Biochemist: The target is peptide-methionine (R)-S-oxide reductase from Streptophyta.

Target sequence: MGASQSSRDSSGGPSVSAEGAEFKSVSDTEWKEKLTDEQFYVTRQKGTERAFSGKYWNTKTAGIYECICCGTPLFNSITKFDSGTGWPSYYEVIGNNVKSESDWSIPFMPRTEVKCSKCDAHLGHVFDDGPPPTGKRYCINSASLNLKPSG

Starting minibinder: RLERVLERVERQAQQLPEEQRRRFAAKREKYRRGLEKYSGGEPSDELMADFIAMLRTALKKLQQ

Structural biologist: All structures and binding effects here are computed predictions, with no experimental measurements behind them.

Biochemist: The first trial is L35F+T57V. In the binder, Leu35 rests on the target's Phe108, and Thr57 grazes its Asp128 and Asp129. What's the predicted binding outcome?

Structural biologist: A large reduction. Phe35 reaches the target's Met109 as well as Phe108, and Val57 packs on its Asp129. Added contact doesn't explain the drop, and the starting design stays.

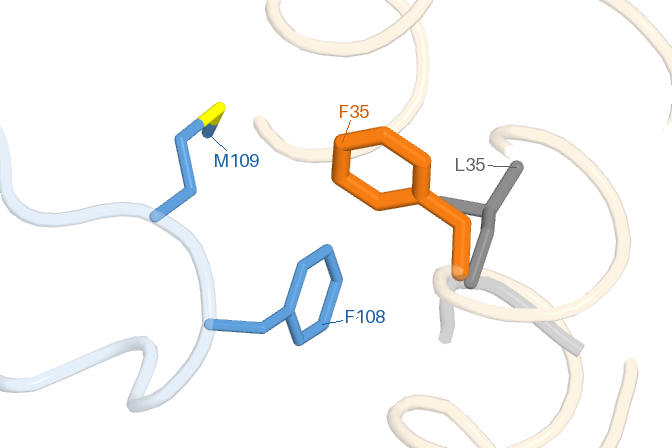
L35F beside the target's Phe108 and Met109, with the old side chain gray, the new one orange and target residues blue. Only one of the repeated predictions is pictured each time, with dashes for its possible hydrogen bonds; some don't hold up in repeat predictions, and the text doesn't count them.

Biochemist: Binder Leu47 touches the target's Ile106, and binder Phe51 brushes its Met109. Is modelled binding worse or better with L47F+F51L?

Structural biologist: Worse. Neither new side chain keeps steady contact with the target. Both are still hydrophobic, so shape probably matters here as well as greasiness.

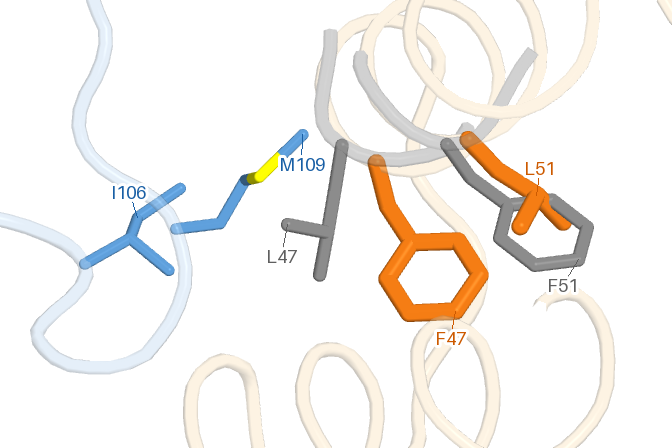
L47F+F51L with the target's Ile106 and Met109.

Biochemist: Binder Tyr38 lies across the target's Ile106, Pro107 and Phe108, and binder Met54 meets its Met109 and Phe127. Can you tell me whether predicted binding gets worse or better with Y38V+M54Q?

Structural biologist: Worse, most likely. Val38 retains only the target's Phe108, and Gln54 only its Met109. Valine probably covers too little of that nonpolar loop, though either swap could be responsible.

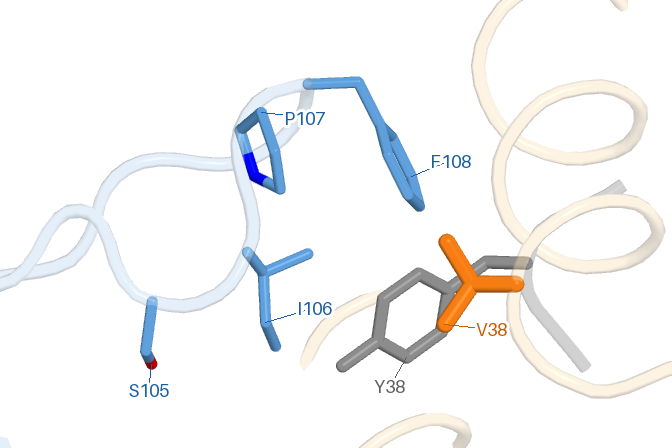
Y38V with the target's Ser105, Ile106, Pro107 and Phe108.

Biochemist: Binder Gln15 has no steady target contact, and Gly34 hardly reaches the target's Phe108. What's the computed outcome of Q15T+G34E?

Structural biologist: An improvement, so this becomes the best design so far. Thr15 stays clear, while Glu34 packs on the target's Phe108, as binder Tyr31 now does. Replacing glycine may add surface and steady the second helix. The gain comes despite binder Met54 losing its contacts.

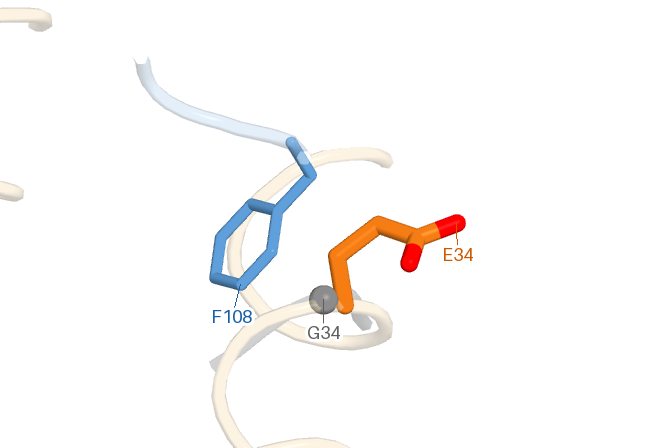
G34E next to the target's Phe108.

Biochemist: Binder Tyr31, Glu34 and Tyr38 now all touch the target's Phe108. Tyr38 also meets its Pro107 and hydrogen-bonds to its Ser105 backbone. Is predicted binding worse or better with Y31W+E34Y+Y38F?

Structural biologist: Much worse. All the new rings touch the target's Phe108, and Trp31 adds its Met109, but Phe38 lacks the hydroxyl for that hydrogen bond. The missing bond or crowding could be the cause.

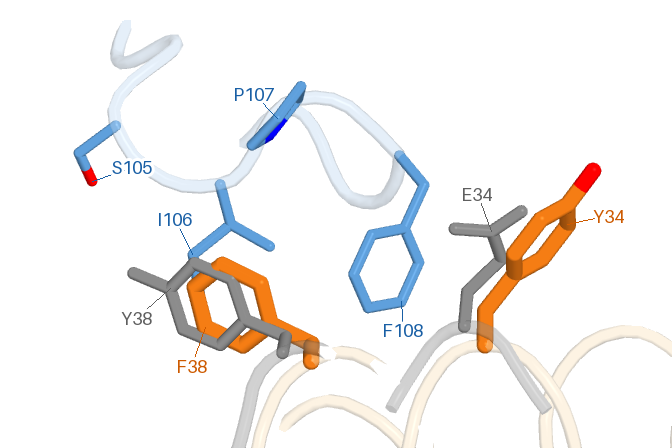
Y38F and E34Y along the target's Ser105 to Phe108.

Biochemist: Binder Glu42 sits in a loop without steady target contact, and Asp50 forms a salt bridge with the target's Arg111. Does modelled binding get worse or better with E42N+D50T?

Structural biologist: Better, most likely, and both swaps are kept. Thr50 hydrogen-bonds to the target's Arg111 and packs on its Ile106 and Met109. A hydroxyl plus a methyl plausibly suits this partly polar, partly greasy spot. Asn42 makes no steady contact but could contribute indirectly.

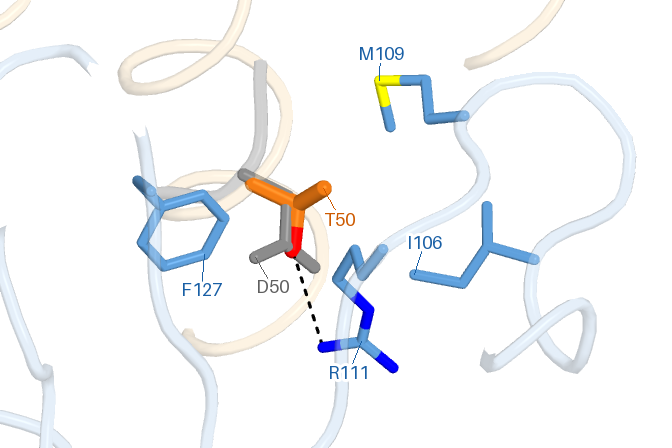
D50T among the target's Ile106, Met109, Arg111 and Phe127.

Biochemist: Binder Leu2 now nestles against the target's Ala51, Phe52, Thr85 and Trp87, Tyr31 touches its Met109, and Lys60 hydrogen-bonds to its backbone at Asp128, Gly130 and Gly135. What's the predicted outcome of L2P+Y31I+K60H?

Structural biologist: A large reduction. Ile31 touches the target's Phe108 and Met109, but Pro2 loses its patch and the shorter His60 only skims its Asp128. Loosening these separate anchors probably accounts for it.

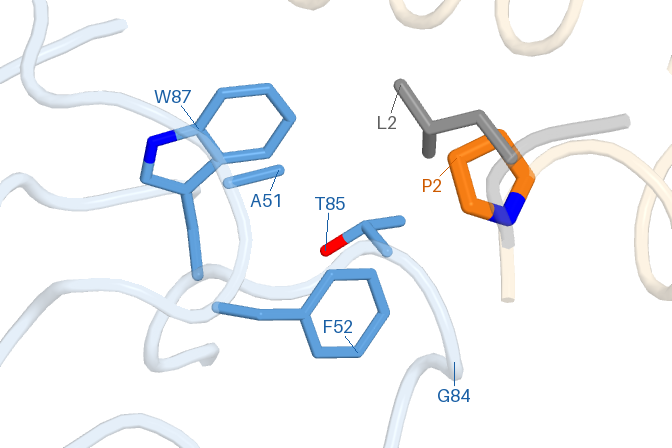
L2P by the target's Ala51, Phe52, Thr85 and Trp87.

Biochemist: Take those same contacts for binder Leu2, and Tyr38's hold on the target's Ser105, Pro107 and Phe108. Is computed binding worse or better with L2R+Y38L?

Structural biologist: Far worse. Arg2 merely grazes the target's Ala51, and Leu38 keeps only its Pro107. A charge seems ill suited to the first patch, and leucine offers the second neither ring nor hydroxyl.

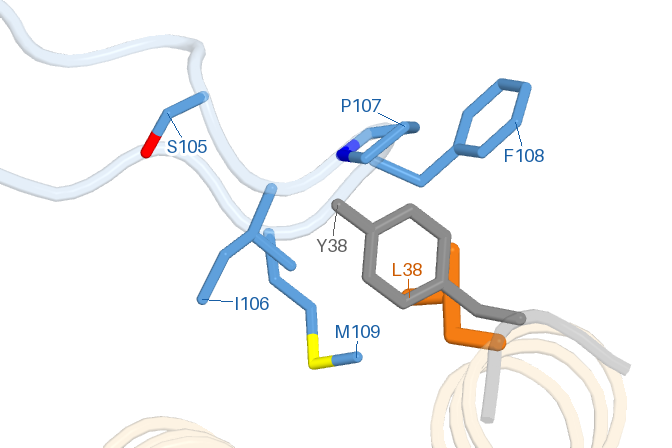
Y38L with the target's Ser105 to Met109.

Biochemist: Binder Glu34 leans on the target's Phe108, and Lys60 bonds to its backbone around Gly130. Can you tell me how predicted binding changes with E34A+K60R?

Structural biologist: It most likely gets much worse. Ala34 still touches the target's Phe108, but binder Leu35 no longer does. Arg60 bonds to the target's Asp128 and Gly130 and misses its Gly135. Arginine's flat tip may fit these carbonyls less well than lysine's compact one.

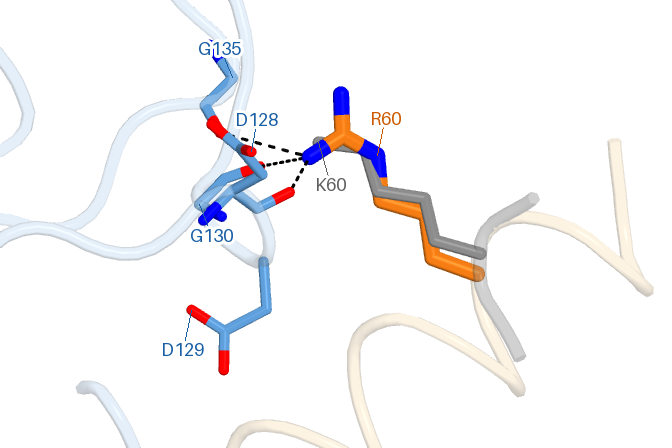
K60R with the target's Asp128, Asp129, Gly130 and Gly135.

Biochemist: Binder Tyr31 rests on the target's Met109, and Leu35 on its Phe108. What's the modelled outcome of Y31R+L35R?

Structural biologist: A large reduction. The binder can't be placed reliably, so its new contacts are unknown. Charged groups facing that hydrophobic loop are a plausible cause.

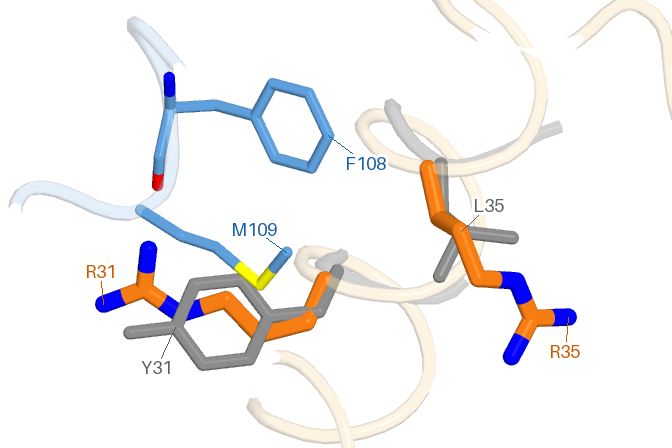
Y31R+L35R, laid onto the earlier design's pose, near the target's Phe108 and Met109.

Biochemist: Binder Thr57 skims the target's Asp128 and Asp129, beside the backbone that Lys60 holds. Is predicted binding worse or better with T57G+K60Q?

Structural biologist: Worse. Gln60 trades lysine's bonds for packing and a backbone bond at the target's Asp129, which Gly57 scarcely touches. A neutral amide may grip the loop less well, and glycine may loosen the third helix.

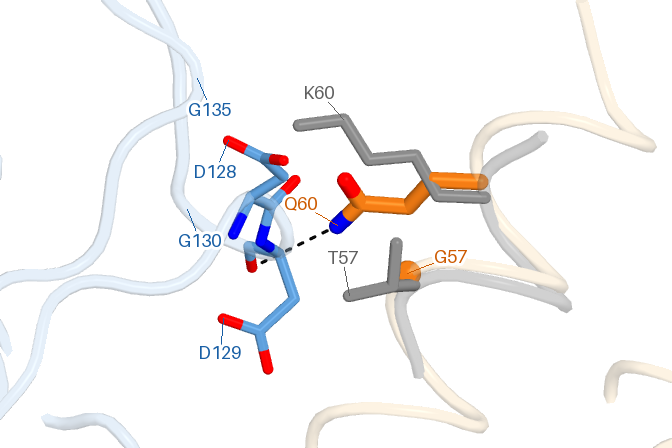
K60Q and T57G by the target's Asp128, Asp129, Gly130 and Gly135.

Biochemist: Binder Val5 brushes the target's Gly84, Glu46 hydrogen-bonds to its Thr48 and pairs with its Arg111, and Ala49 sits on its Trp87. Does computed binding get worse or better with V5S+E46D+A49G?

Structural biologist: Better, most likely, making this the best design so far. Ser5 and binder Arg8 both hydrogen-bond to the target's Gly84 backbone. Asp46 keeps the hydrogen bond and salt bridge, while Gly49 only grazes the target's Trp87. Smaller side chains may let the binder settle closer, but no swap can be credited alone.

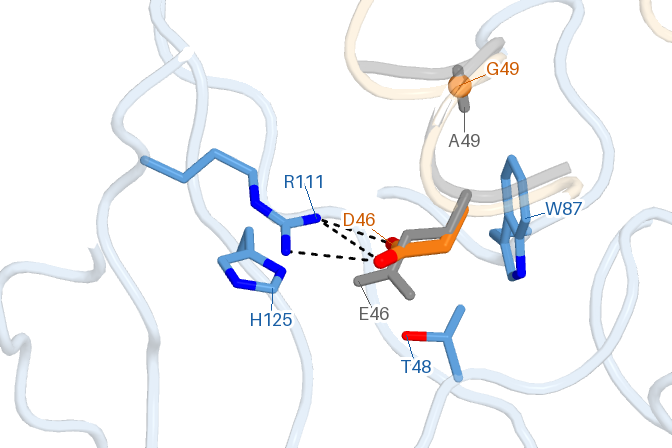
E46D and A49G with the target's Thr48, Trp87, Arg111 and His125.

Biochemist: Besides that light touch from Gly49, binder Phe51 now packs on the target's Met109, and Lys60 keeps its backbone bonds. What's the predicted outcome of G49A+F51L+K60R?

Structural biologist: A reduction. Ala49 regains the target's Trp87, Leu51 hardly meets its Met109, and Arg60 picks up its Asp129 while missing Gly135. Binder Arg8 and Asp46 lose hydrogen bonds too, which suggests a shift in seating.

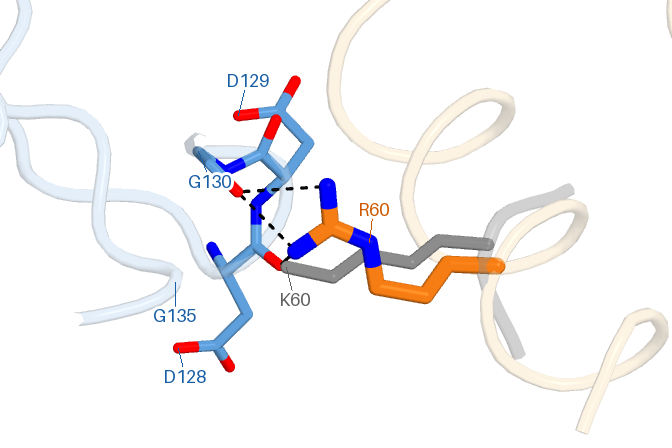
K60R beside the target's Asp128, Asp129, Gly130 and Gly135.

Biochemist: Binder Leu35 touches the target's Phe108. Asp45 packs on its Arg50, Ala51 and Trp87 and bonds to the Ala51 backbone. Is modelled binding worse or better with L35M+D45S?

Structural biologist: Much worse, with no dependable placement to inspect. Serine may fall short of aspartate's contacts, or flexible methionine may fit less snugly than leucine.

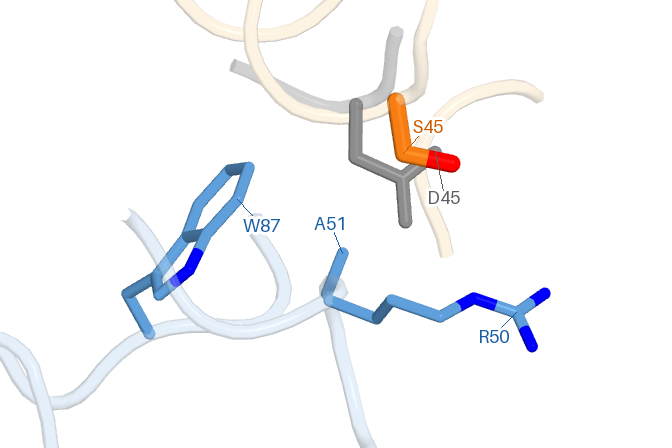
D45S, laid onto the earlier design's pose, with the target's Arg50, Ala51 and Trp87.

Biochemist: Binder Arg1 lies against the target's Phe52, and Lys60 bonds to its Asp128, Gly130 and Gly135. Can you tell me which way predicted binding goes with R1N+K60L?

Structural biologist: Far worse, most likely, and the binding position is uncertain. Leucine's side chain can't donate hydrogen bonds, which may matter, though the swap at position 1 could also contribute.

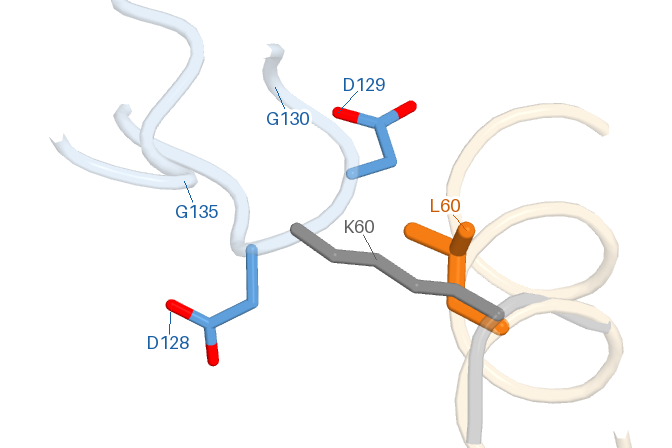
K60L, laid onto the earlier design's pose, by the target's Asp128 to Gly130 and Gly135.

Biochemist: Binder Tyr31 and Met54 touch the target's Met109, and Ala53 its Phe127. What's the computed outcome of Y31F+A53S+M54Y?

Structural biologist: No meaningful shift, so the swaps aren't kept. The packing survives, Ser53 hydrogen-bonds to the target's Arg137, and Tyr54 bonds to its Pro110 backbone. The new bonds may only repay the cost of taking polar groups out of water.

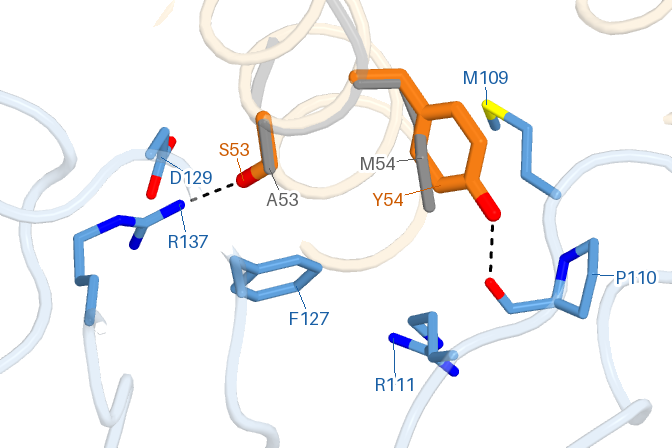
M54Y and A53S with the target's Met109, Pro110, Phe127 and Arg137.

Biochemist: Binder Leu47 touches the target's Ile106. Arg56 bonds to its Ser83 backbone and pairs with its Asp129, close to its Arg137. Is predicted binding worse or better with L47V+R56G?

Structural biologist: Neither; it's about unchanged, and the best design so far stands. Both new residues barely reach the target, and binder Lys60 loses its bonds to the target's Asp128 and Gly135. Relief of repulsion from the target's Arg137 may offset the losses.

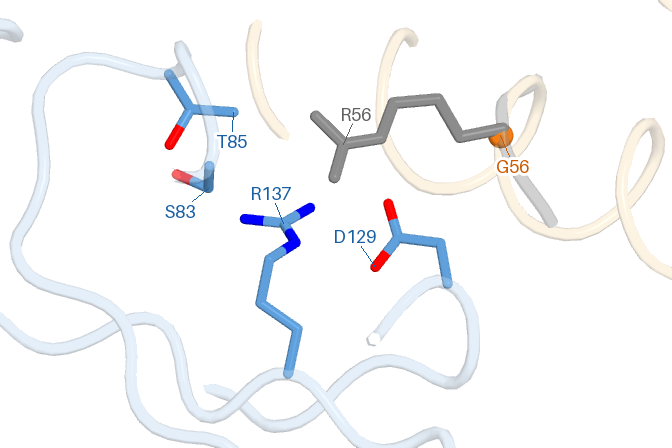
R56G with the target's Ser83, Thr85, Asp129 and Arg137.

Biochemist: Binder Tyr38 holds the target's Ser105, Pro107 and Phe108, and Lys60 its backbone around Gly130. Does modelled binding get worse or better with Y38D+K60T?

Structural biologist: Much worse, most likely, and no trustworthy arrangement emerges. Aspartate probably suits the nonpolar loop poorly, and threonine is likely too short to replace lysine.

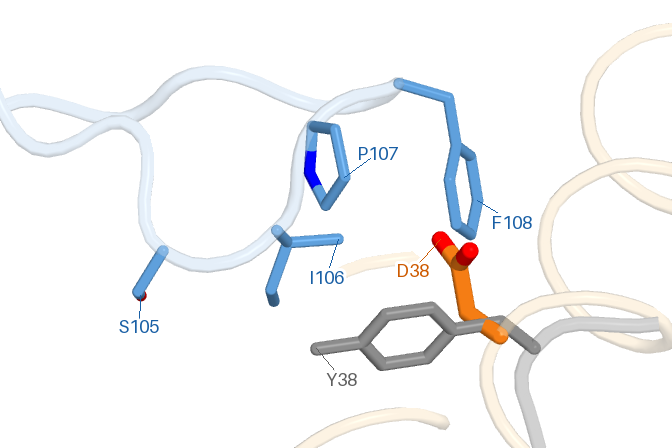
Y38D, laid onto the earlier design's pose, along the target's Ser105 to Phe108.

Biochemist: Which design is best overall?

Structural biologist: The one carrying V5S+Q15T+G34E+E42N+E46D+A49G+D50T. It has a confidently modelled interface and is predicted to bind far better than the start.

Its sequence: RLERSLERVERQAQTLPEEQRRRFAAKREKYRRELEKYSGGNPSDDLMGTFIAMLRTALKKLQQ

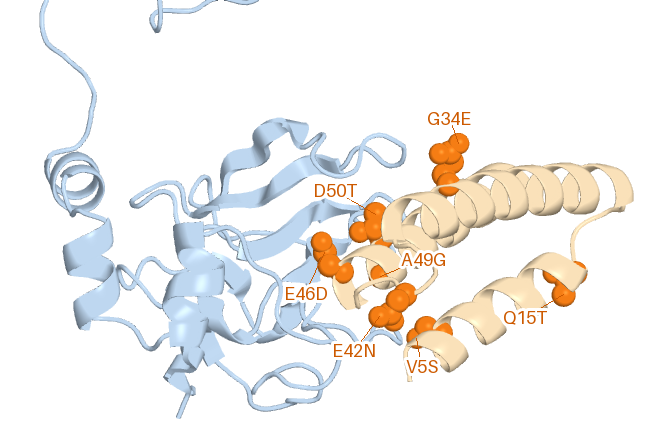
The whole final complex, with the target pale blue, the binder pale orange and side chains that differ from the start as orange spheres.

Biochemist: So what does this target want from a binder?

Structural biologist: The predictions favor covering the target's loop from Ile106 to Met109 with binder Leu35, Tyr38, Phe51 and a tyrosine or phenylalanine at 31, with Glu34 alongside. Tyr38 supplies both a ring and a bond to the target's backbone. Binder Leu2 suits the patch around the target's Phe52 and Trp87.

They also favor well-placed polar groups: binder Asp46 and Thr50 at the target's Arg111, Asp45 at its Ala51, Ser5 and Arg8 at its Gly84, and Lys60 at its backbone around Gly130. Every trial replacing Leu35, Tyr38 or Lys60 lowers predicted binding, although swaps always come in groups, so individual roles remain inferences. Binder positions 53, 54 and 56 look more forgiving.

The predictions argue against charges at binder positions 2, 31, 35 and 38, against piling larger rings around the target's Phe108, and against assuming that extra contacts mean tighter binding.